Q: The target is a LysR-family transcriptional regulator from Treponema phagedenis, possibly only one domain of it: MKNKFNHYIKITLVNENKFFGPGVYDLLTLIKKEGAIKTAAQKMGLSYSKALKMIGNMEKELGSKIVDRKSGGITGGESTLTEYAEQFLENYKKFEEEVKSYSEKIFNKYF
The binder is a nanobody, numbered straight along its chain: QVQLVESGGGSVQAGGSLRLSCAASGVTSSINSMGWFRQAPGKQREFVAAISIRNGNTYYADSVKGRFTITRDNAKNTMYLQMDSLKPEDTAVYYCNALARLSPGDIEDYWGQGTQVTVSS

Predicted starting complex, target first:
């Protein structure tokens, strides 16, 4: 019998504290796309201070810079992801995809 | 994909009110947030207001705080912008924006066609 429900998995990475999950992933992806933390936060419905806190927490837990911020660009402040951050996003994406793929198989086995 | 259709624009005298609507269709369950941007002739598009679908939090540009209110009707997948105490400087094309996550690692923003708001003095 086909069920009327499905399942959802949220993957949160932790060191001493939780520091990365779908929300931070989306923020960084959008920063890369927009070139600005403020615009990314606006589109996500987040305050600028909340976005900075999310980035800062990630940087603290990893001990690595995640966003390079520059002032004085054509649009005012400009932000780009560090090379470390871009690789981190790619690895998280692959990890998430594999986990969710296998989870779907297991979900169908039991439900 | 997500489609957005704005409505409710028009002309009004300063001090008046208008209510904009943005109806979302398609894969609307993937929408994480919705918002409004506006663009006056010869100016860059600027942020007006946004609402997070997940927690309902709202955020406003300083220029519209206390005058504009963003709301959402989840049952109709429609977002509204109530604009009160309108000023001539609010004259612009208003665009609906939605941020959607369609699949793992695939986050996209979508735009409506825009609706003209004109506030005469």
């Amino acid at each position: 019998m086909k069920n009327k429900f499905n399942h959802y998995i949220k993957i949160t990475l932790v060191n001493e504290n939780k520091f990365f999950g779908p929300g931070v992933y989306d923020l960084l992806t959008l920063i890369k796309k927009e070139g600005a933390i403020k615009t990314a936060a606006q589109k996500m419905g987040l305050s600028y201070s909340k976005a900075l806190k999310m980035i800062g927490n990630m940087e603290k837990e990893l001990g690595s810079k995640i966003v390079d911020r520059k002032s004085g660009g054509i649009t005012g402040g400009e932000s780009t992801l560090t090379e470390y951050a871009e690789q981190f996003l790619e690895n998280y994406k692959k990890f998430e995809e594999e986990v969710k793929s296998y989870s779907e198989k297991i979900f169908n086995k039991y439900f | 994909q997500v489609q957005l259709v704005e409505s409710g624009g028009g002309s009004v005298q300063a001090g008046g009110s208008l209510r904009l609507s943005c109806a979302a269709s398609g894969v609307t369950s993937s929408i994480n947030s919705m918002g409004w941007f506006r663009q006056a002739p010869g100016k860059q598009r600027e942020f007006v207001a946004a609402i997070s679908i997940r927690n309902g939090n709202t955020y406003y540009a300083d220029s519209v705080k206390g005058r504009f209110t963003i709301t959402r009707d989840n049952a109709k997948n429609t977002m509204y912008l109530q604009m009160d105490s309108l000023k001539p400087e609010d004259t612009a094309v208003y665009y609906c924006n939605a941020l959607a996550r369609l699949s793992p690692g695939d986050i996209e923003d979508y735009w409506g066609q825009g609706t003209q708001v004109t506030v005469s003095s």
How does this starting design sit on the target?

A: All the poses and outcomes discussed here come from computation; no experiment stands behind them. In the model, CDR3 does most of the work. The binder's L99 rests against the target's L30 and M44, I107 lies on D26 and T29 while its backbone hydrogen-bonds to K33, and D109 forms a salt bridge with K43, though the target's E34 is a like charge nearby. From CDR1, S33 hydrogen-bonds to the backbone of K43 and touches M44. Y59 in CDR2 covers S47, and framework residues F37, F47 and W111 lie against K43 or Q42.

Q: The first candidate carries N97R+L99F+G105Y, all in CDR3. How does it do?

A: Predicted binding is greatly reduced, so the parent sequence stays as it is. L99 fills a greasy spot between the target's L30 and M44, while N97 and G105 only graze the surface. The model offers no reliable placement for the new side chains. Three larger residues at once may be more than the loop can fit, but the swaps can't be separated.

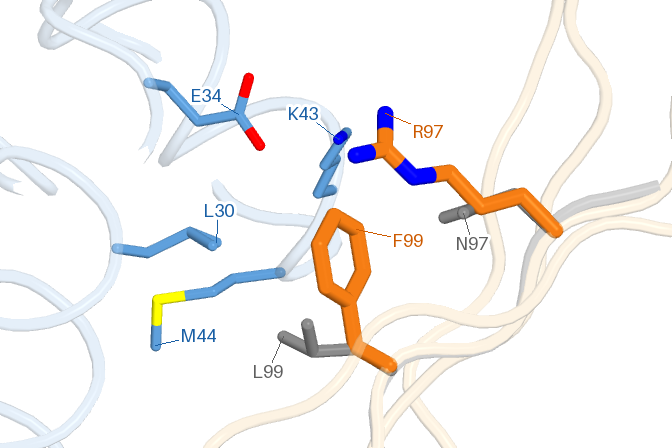
L99F and N97R laid onto the earlier pose near the target's L30, E34, K43 and M44, with the old side chains gray, the new ones orange and the target's residues blue. Throughout, dashed lines are the polar contacts of just the one model drawn; the text counts only contacts that most of the models share.

Q: What about I107N+D109A, at the end of CDR3?

A: This pair is predicted to be strongly deleterious, and neither swap is kept. I107 gives the target's D26 and T29 a hydrophobic contact, and D109 pairs with the positive K43. Asparagine is polar and alanine has no charge, so the likely cost is both of those contacts. With no dependable pose, the share of each stays unknown.

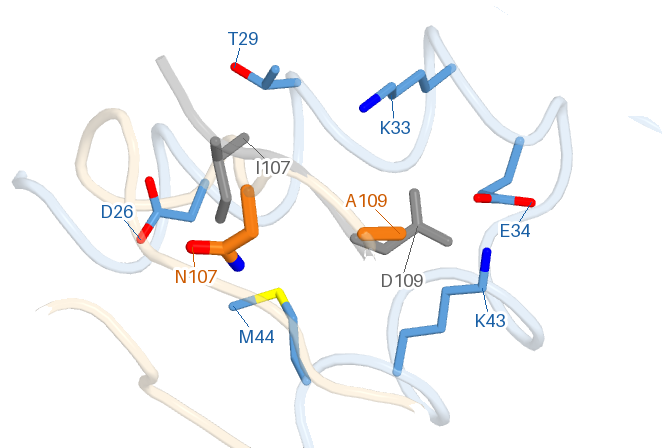
I107N and D109A laid onto the earlier pose, with the target's D26, T29, K33, E34, K43 and M44.

Q: And R101Y+P104D+I107H?

A: Predicted affinity falls sharply, and the parent sequence is retained. Before the swaps, R101 brushes the target's P22 and D26, P104 lightly meets E96 and K100, and I107 makes the firmer contact with D26 and T29. An acid at 104 faces the acidic E96, and histidine is more polar than isoleucine; either could hurt, but the model gives no trustworthy pose to decide between them.

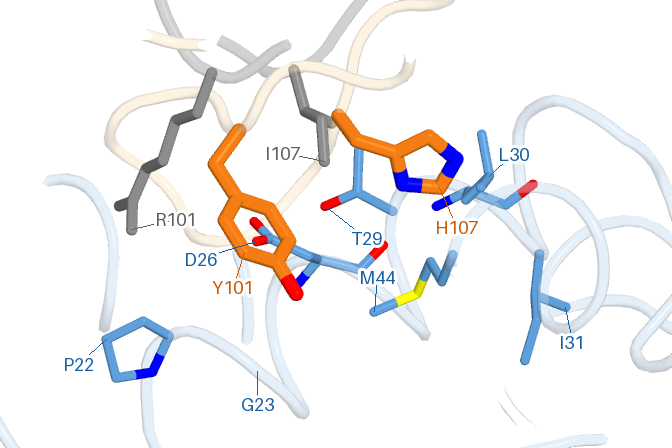
R101Y and I107H laid onto the earlier pose, near target residues including P22, D26, T29 and L30.

Q: Next is T28I+P104L, one swap in CDR1 and one in CDR3.

A: Predicted binding is improved, and both swaps enter the parent sequence. Residue 28 has no steady contact with the target before or after. At 104, a light touch on E96 and K100 becomes a broad contact with the target's P22, Y25, Y92, K93 and E96, and I107 now also reaches L30. Leucine's larger greasy surface probably suits this patch, though the pair is never split.

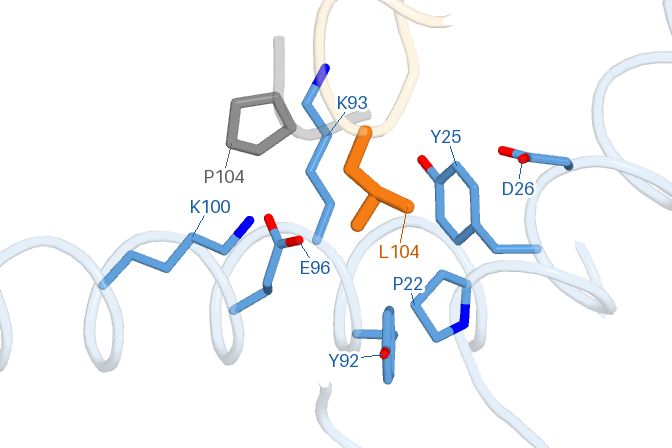
P104L beside the target's P22, Y25, D26, Y92, K93, E96 and K100.

Q: With L104 in place, does E108Y matter?

A: It is predicted to be neutral, so E108 stays. The glutamate has no steady contact with the target, and the tyrosine merely skims K33. I107 loses its touch on L30, yet the prediction hardly moves. Position 108 seems to sit at the edge of the interface, where side-chain chemistry counts for little.

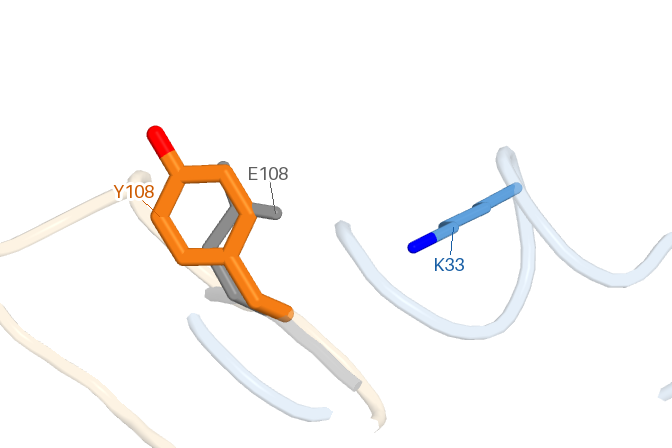
E108Y near the target's K33.

Q: Then L104D+G105N, side by side in CDR3?

A: The candidate is predicted to bind far more weakly, and the parent sequence is unchanged. L104 is the residue spread over P22, Y25, Y92, K93 and E96 of the target, while G105 only skims Y25. Aspartate is small and charged, so it probably can't replace leucine's greasy contact, and it brings a negative charge towards E96. The part played by G105N is unclear, as no pose is reliable.

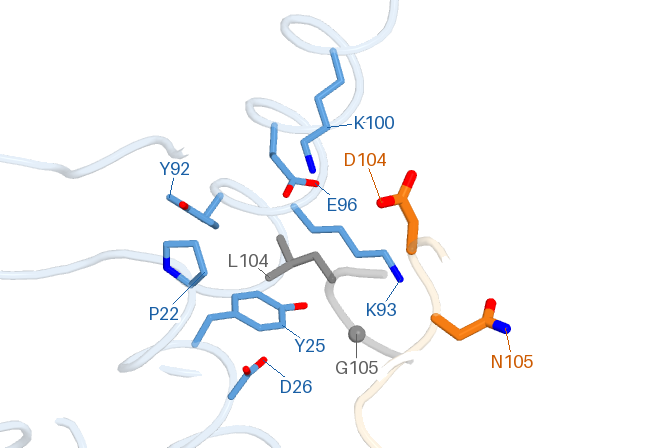
L104D and G105N laid onto the earlier pose, around the target's P22, Y25, D26, Y92, K93, E96 and K100.

Q: What happens with L99Y+G105S?

A: Predicted affinity is much lower, and neither swap is carried forward. L99 sits against the target's L30 and M44, both hydrophobic. Tyrosine is bulkier and has a polar hydroxyl, which may fit poorly there. The glycine swap comes along with it, however, and the model settles on no convincing pose, so the blame can't be assigned.

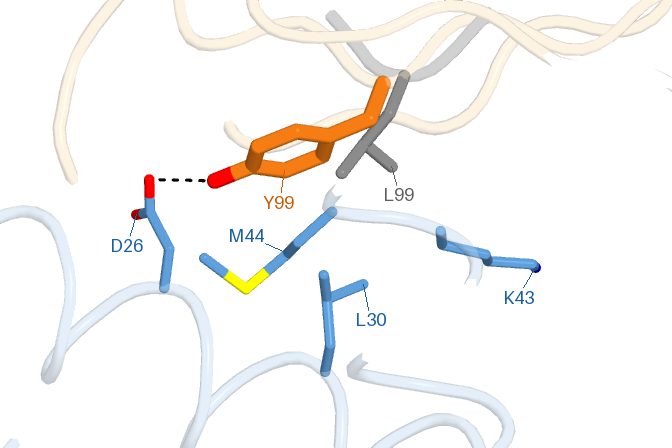
L99Y near the target's D26, L30, K43 and M44.

Q: R101I comes alone. In the current parent sequence, R101 forms a salt bridge with the target's D26. Is losing it costly?

A: Not by this prediction: the candidate is predicted to bind more tightly, and I101 joins the parent sequence. The isoleucine rests against D26 without any charge pairing. Elsewhere, N32 now hydrogen-bonds to the backbone of the target's M44, Y59 does the same with G45, and L99 also touches K43. Those added contacts may outweigh the lost salt bridge.

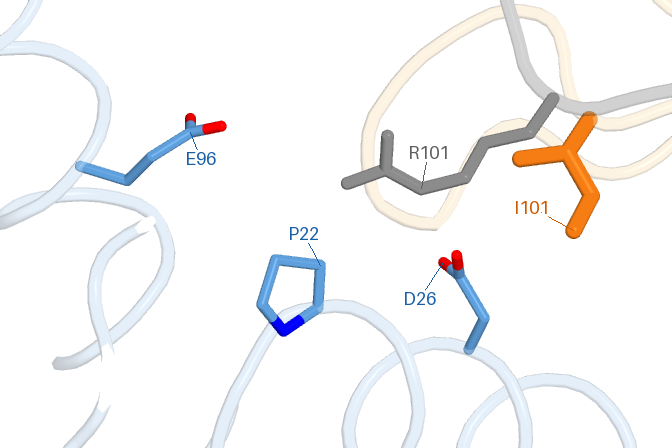
R101I near the target's P22, D26 and E96.

Q: How about S33N+G105S, one in CDR1 and one in CDR3?

A: Predicted binding is much reduced, so S33 and G105 stay. The whole pose shifts. N33 still hydrogen-bonds, now to the backbone of M44 instead of K43, but G105's backbone bond to D26 disappears. So do the bonds from N32 and Y59, and L99's contact with M44. R54 gains a salt bridge with D26, which evidently doesn't compensate. Both new side chains are larger, and that may be what disturbs the fit.

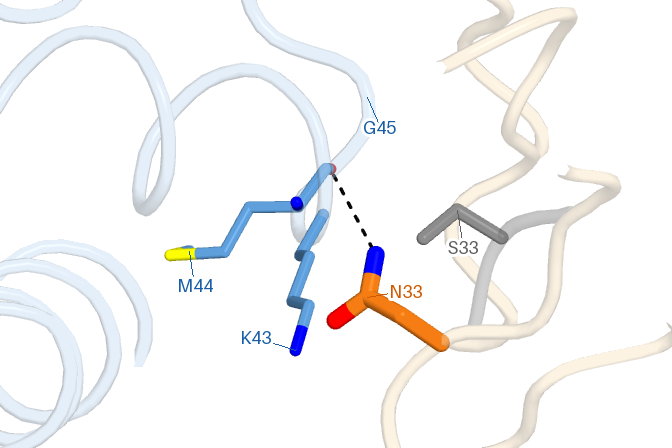
S33N near the target's K43, M44 and G45.

Q: And A50V+L99F+L104D?

A: The trio is predicted to be strongly deleterious, and the parent sequence holds. A50 only grazes the target's Q42 and G45. L99 covers L30, K43 and M44, and L104 lies across P22, Y25, Y92, K93 and E96. Putting a charge at 104 is a plausible main cost, since that patch is largely filled by greasy contact, but no reliable pose separates the three swaps.

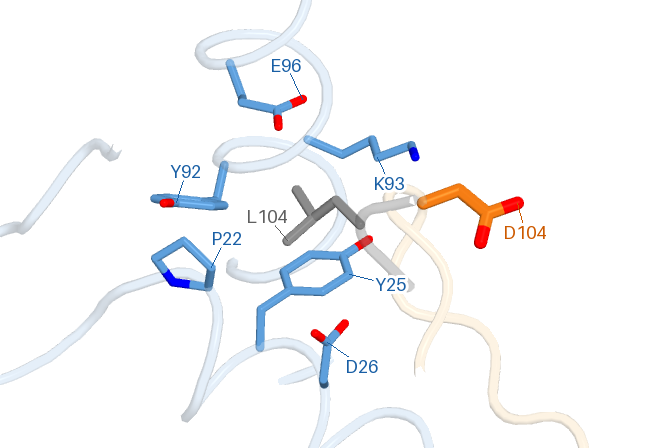
L104D laid onto the earlier pose, with the target's P22, Y25, D26, Y92, K93 and E96.

Q: A100V is a small change on its own. Does it register?

A: Predicted binding is unchanged, and A100 is kept for now. Neither alanine nor valine has a steady contact with the target. D109 no longer rests against K43, but the prediction doesn't respond. A modest gain in size on a side chain away from the target is probably easy to accommodate.

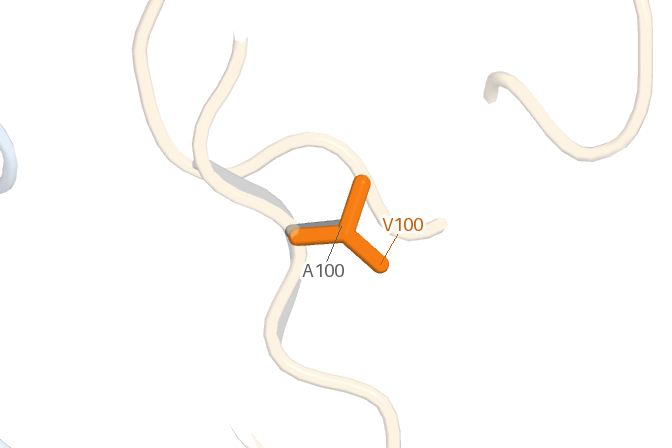
A100V, with no target residue close enough to be drawn.

Q: What of L99F+D109Y?

A: Predicted affinity drops steeply, and both original residues remain. D109 makes the salt bridge with the target's K43, and tyrosine carries no charge to replace it. L99F alters the contact with L30, K43 and M44 at the same time. Losing the charge is a reasonable explanation, but not a proven one, because the pose is unreliable.

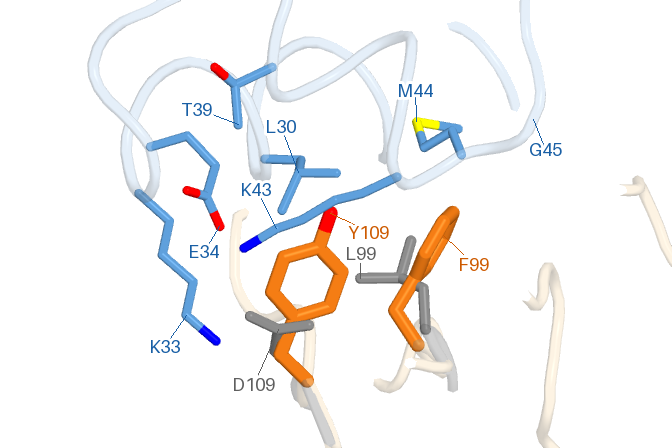
D109Y and L99F laid onto the earlier pose, near target residues including L30, K33, E34, K43 and M44.

Q: Does S33Y+S52E+D109E fare differently, given that glutamate keeps the charge at 109?

A: No, this candidate is predicted to bind much more weakly, and the parent sequence stands. S33 is a small residue that hydrogen-bonds to the backbone of K43 and touches M44; tyrosine may be too bulky there. S52 only skims G45. Keeping a negative charge at 109 doesn't rescue the trio, though the model can't show which swap does the harm.

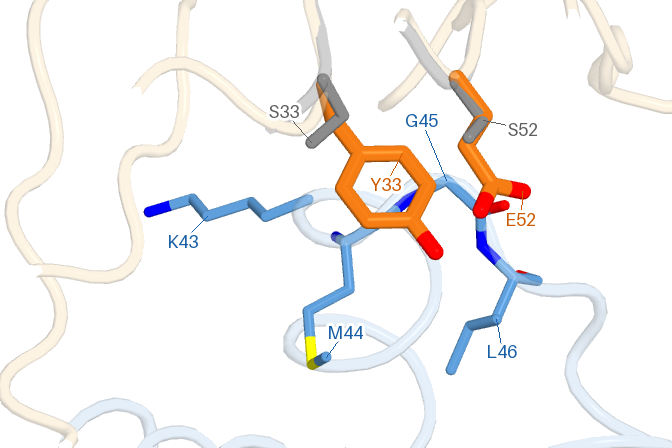
S33Y and S52E laid onto the earlier pose, near the target's K43, M44, G45 and L46.

Q: And S33L+L99Y+D109N?

A: It is predicted to be strongly deleterious, with nothing carried forward. Leucine can't make the side-chain hydrogen bond that S33 gives the backbone of K43, and asparagine lacks the charge that D109 offers the same lysine. Either loss could matter, as could L99Y beside L30 and M44. No firm pose emerges to rank them.

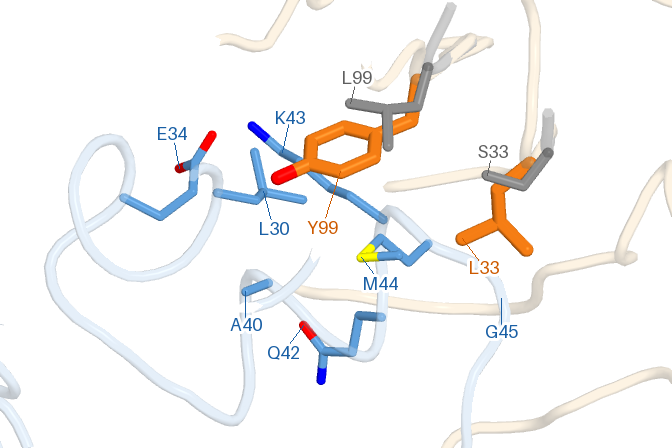
L99Y and S33L laid onto the earlier pose, near target residues including L30, Q42, K43 and M44.

Q: E108Y returns, now with I101 in the parent sequence. Does the new setting change anything?

A: Predicted binding is again unchanged, so E108 remains. The glutamate skims the target's K33, and the tyrosine has no steady contact at all. Giving up so slight a touch probably costs little, which fits a position at the rim.

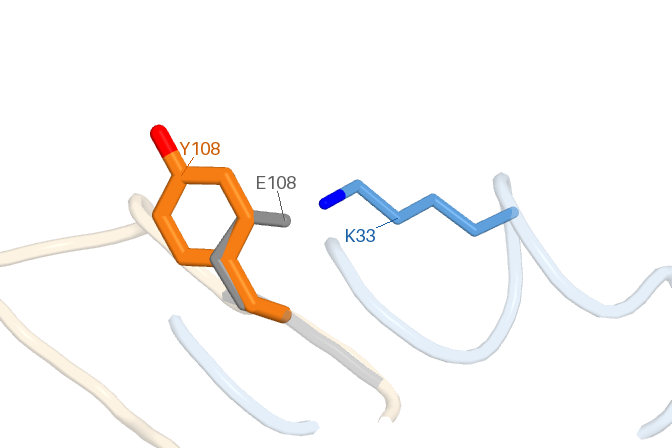
E108Y near the target's K33, in the parent sequence that carries I101.

Q: L99F+I101V+L104F keeps every side chain hydrophobic. Is that enough?

A: It isn't: predicted affinity is far lower, and the three original residues stay. L99 lies on L30, K43 and M44, I101 on D26, and L104 on P22, Y25, Y92, K93 and E96. Shape may matter here as well as greasiness, since two leucines become flat aromatic rings. With no trustworthy pose, that remains a guess.

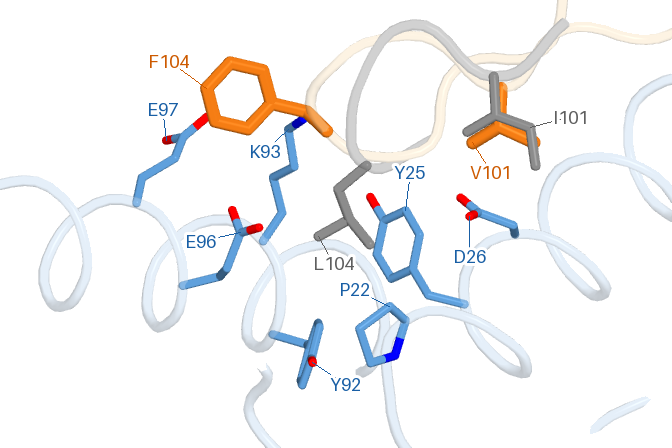
L104F and I101V laid onto the earlier pose, near target residues including P22, Y25, D26, Y92 and E96.

Q: Now I53L+A100V+L102R, from CDR2 and CDR3. What do they do?

A: Predicted binding is improved, and all three swaps enter the parent sequence. None of these residues has a steady contact with the target, before or after. The visible change is at R54, whose side chain now hydrogen-bonds to the backbones of M44 and G45. The swaps may act indirectly, through the binder itself. A100V alone is neutral earlier, but the contacts don't show which swap, or which combination, brings the gain.

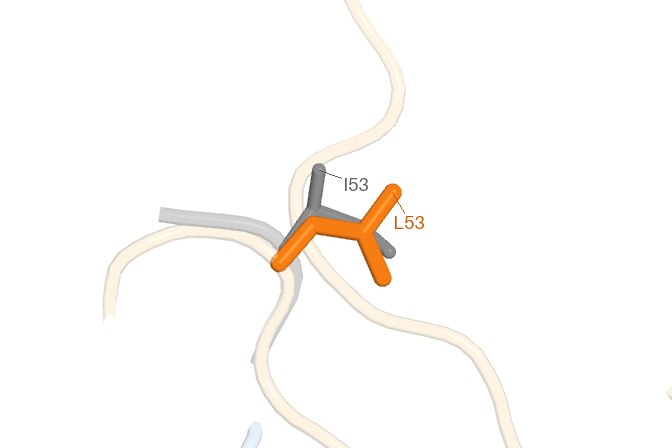
I53L, with no target residue close enough to be drawn.

Q: L104K+D109E comes next. Can a lysine work at 104?

A: The pair is predicted to bind more weakly, a plain loss though not a collapse, and L104 and D109 stay. K104 has no steady contact with the target, so the leucine's hold on P22, Y25, Y92, K93 and E96 is gone. E109 keeps the salt bridge with K43 and also rests against it. The loss therefore more likely lies at 104, where a charged chain replaces a greasy one.

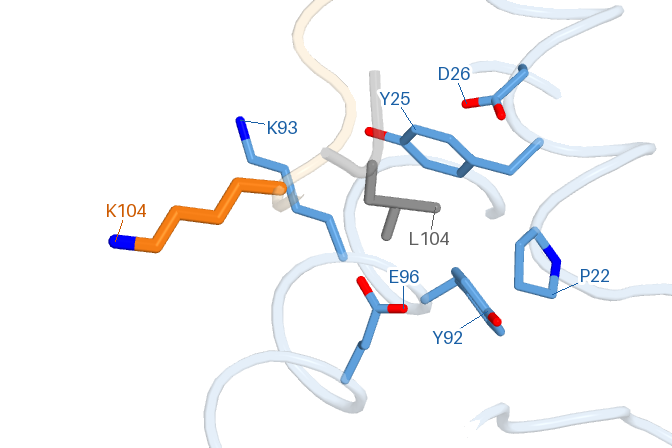
L104K near the target's P22, Y25, D26, Y92, K93 and E96.

Q: And N32L, alone in CDR1?

A: Predicted binding is much reduced, and N32 is kept. Asparagine's side chain hydrogen-bonds to the backbone of M44; leucine touches M44 but can't make that bond. R54 also loses its bonds to M44 and G45, while D109 gains a salt bridge with K33. Greasy contact seems a poor substitute for polar pairing here, and this time a single swap accounts for the whole fall.

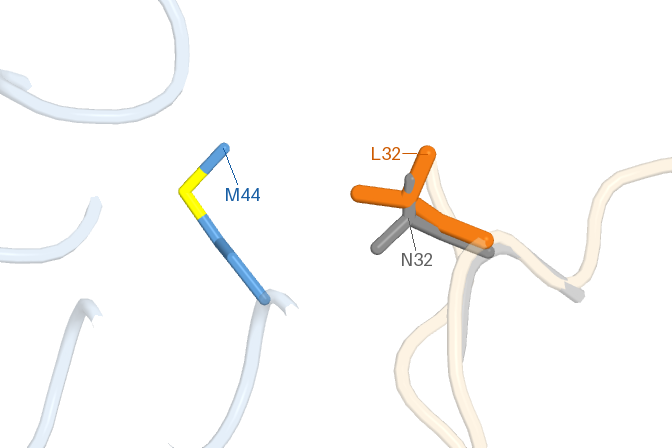
N32L near the target's M44.

Q: Which design is the best overall, then?

A: It is the parent sequence carrying T28I, I53L, A100V, I101, L102R and L104, and its predicted binding is far better than the starting design's: QVQLVESGGGSVQAGGSLRLSCAASGVISSINSMGWFRQAPGKQREFVAAISLRNGNTYYADSVKGRFTITRDNAKNTMYLQMDSLKPEDTAVYYCNALVIRSLGDIEDYWGQGTQVTVSS

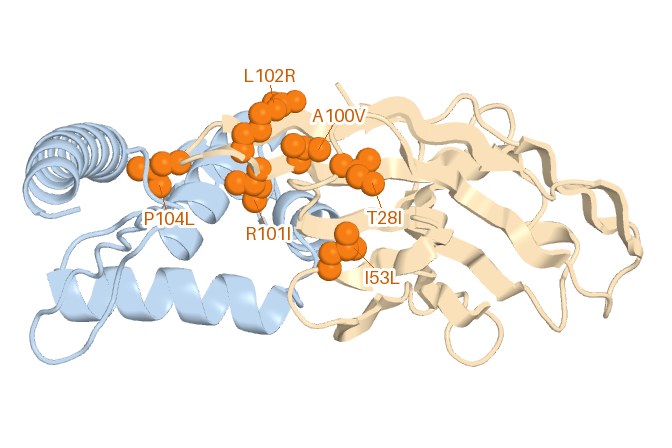
The whole complex, with the target pale blue, the binder pale orange and the side chains that differ from the start shown as orange spheres.

Q: What does this target want from a binder?

A: The predictions favor a greasy CDR3 framed by polar contacts. At 104, leucine suits the patch formed by P22, Y25, Y92, K93 and E96; candidates with aspartate, lysine or phenylalanine there all do worse, though always with other swaps. Leucine at 99, against L30, K43 and M44, is best left alone, since every candidate with phenylalanine or tyrosine there falls badly, again in company. Isoleucine is favored at 101, where the single swap from arginine helps, and at 107 it is safer than asparagine or histidine.

Around that core, N32 should keep its polar side chain for the backbone of M44, the clearest single-swap lesson. A small serine at 33 and a glycine at 105 look worth keeping, though neither is tested alone. An acid at 109 answers K43; aspartate is the safe choice, and glutamate's own effect is unresolved. R54 can add hydrogen bonds to the loop at M44 and G45. Position 108 tolerates change. The main things to avoid are charge at 104, bulk at 33 or 105, and several swaps at once among the contact residues.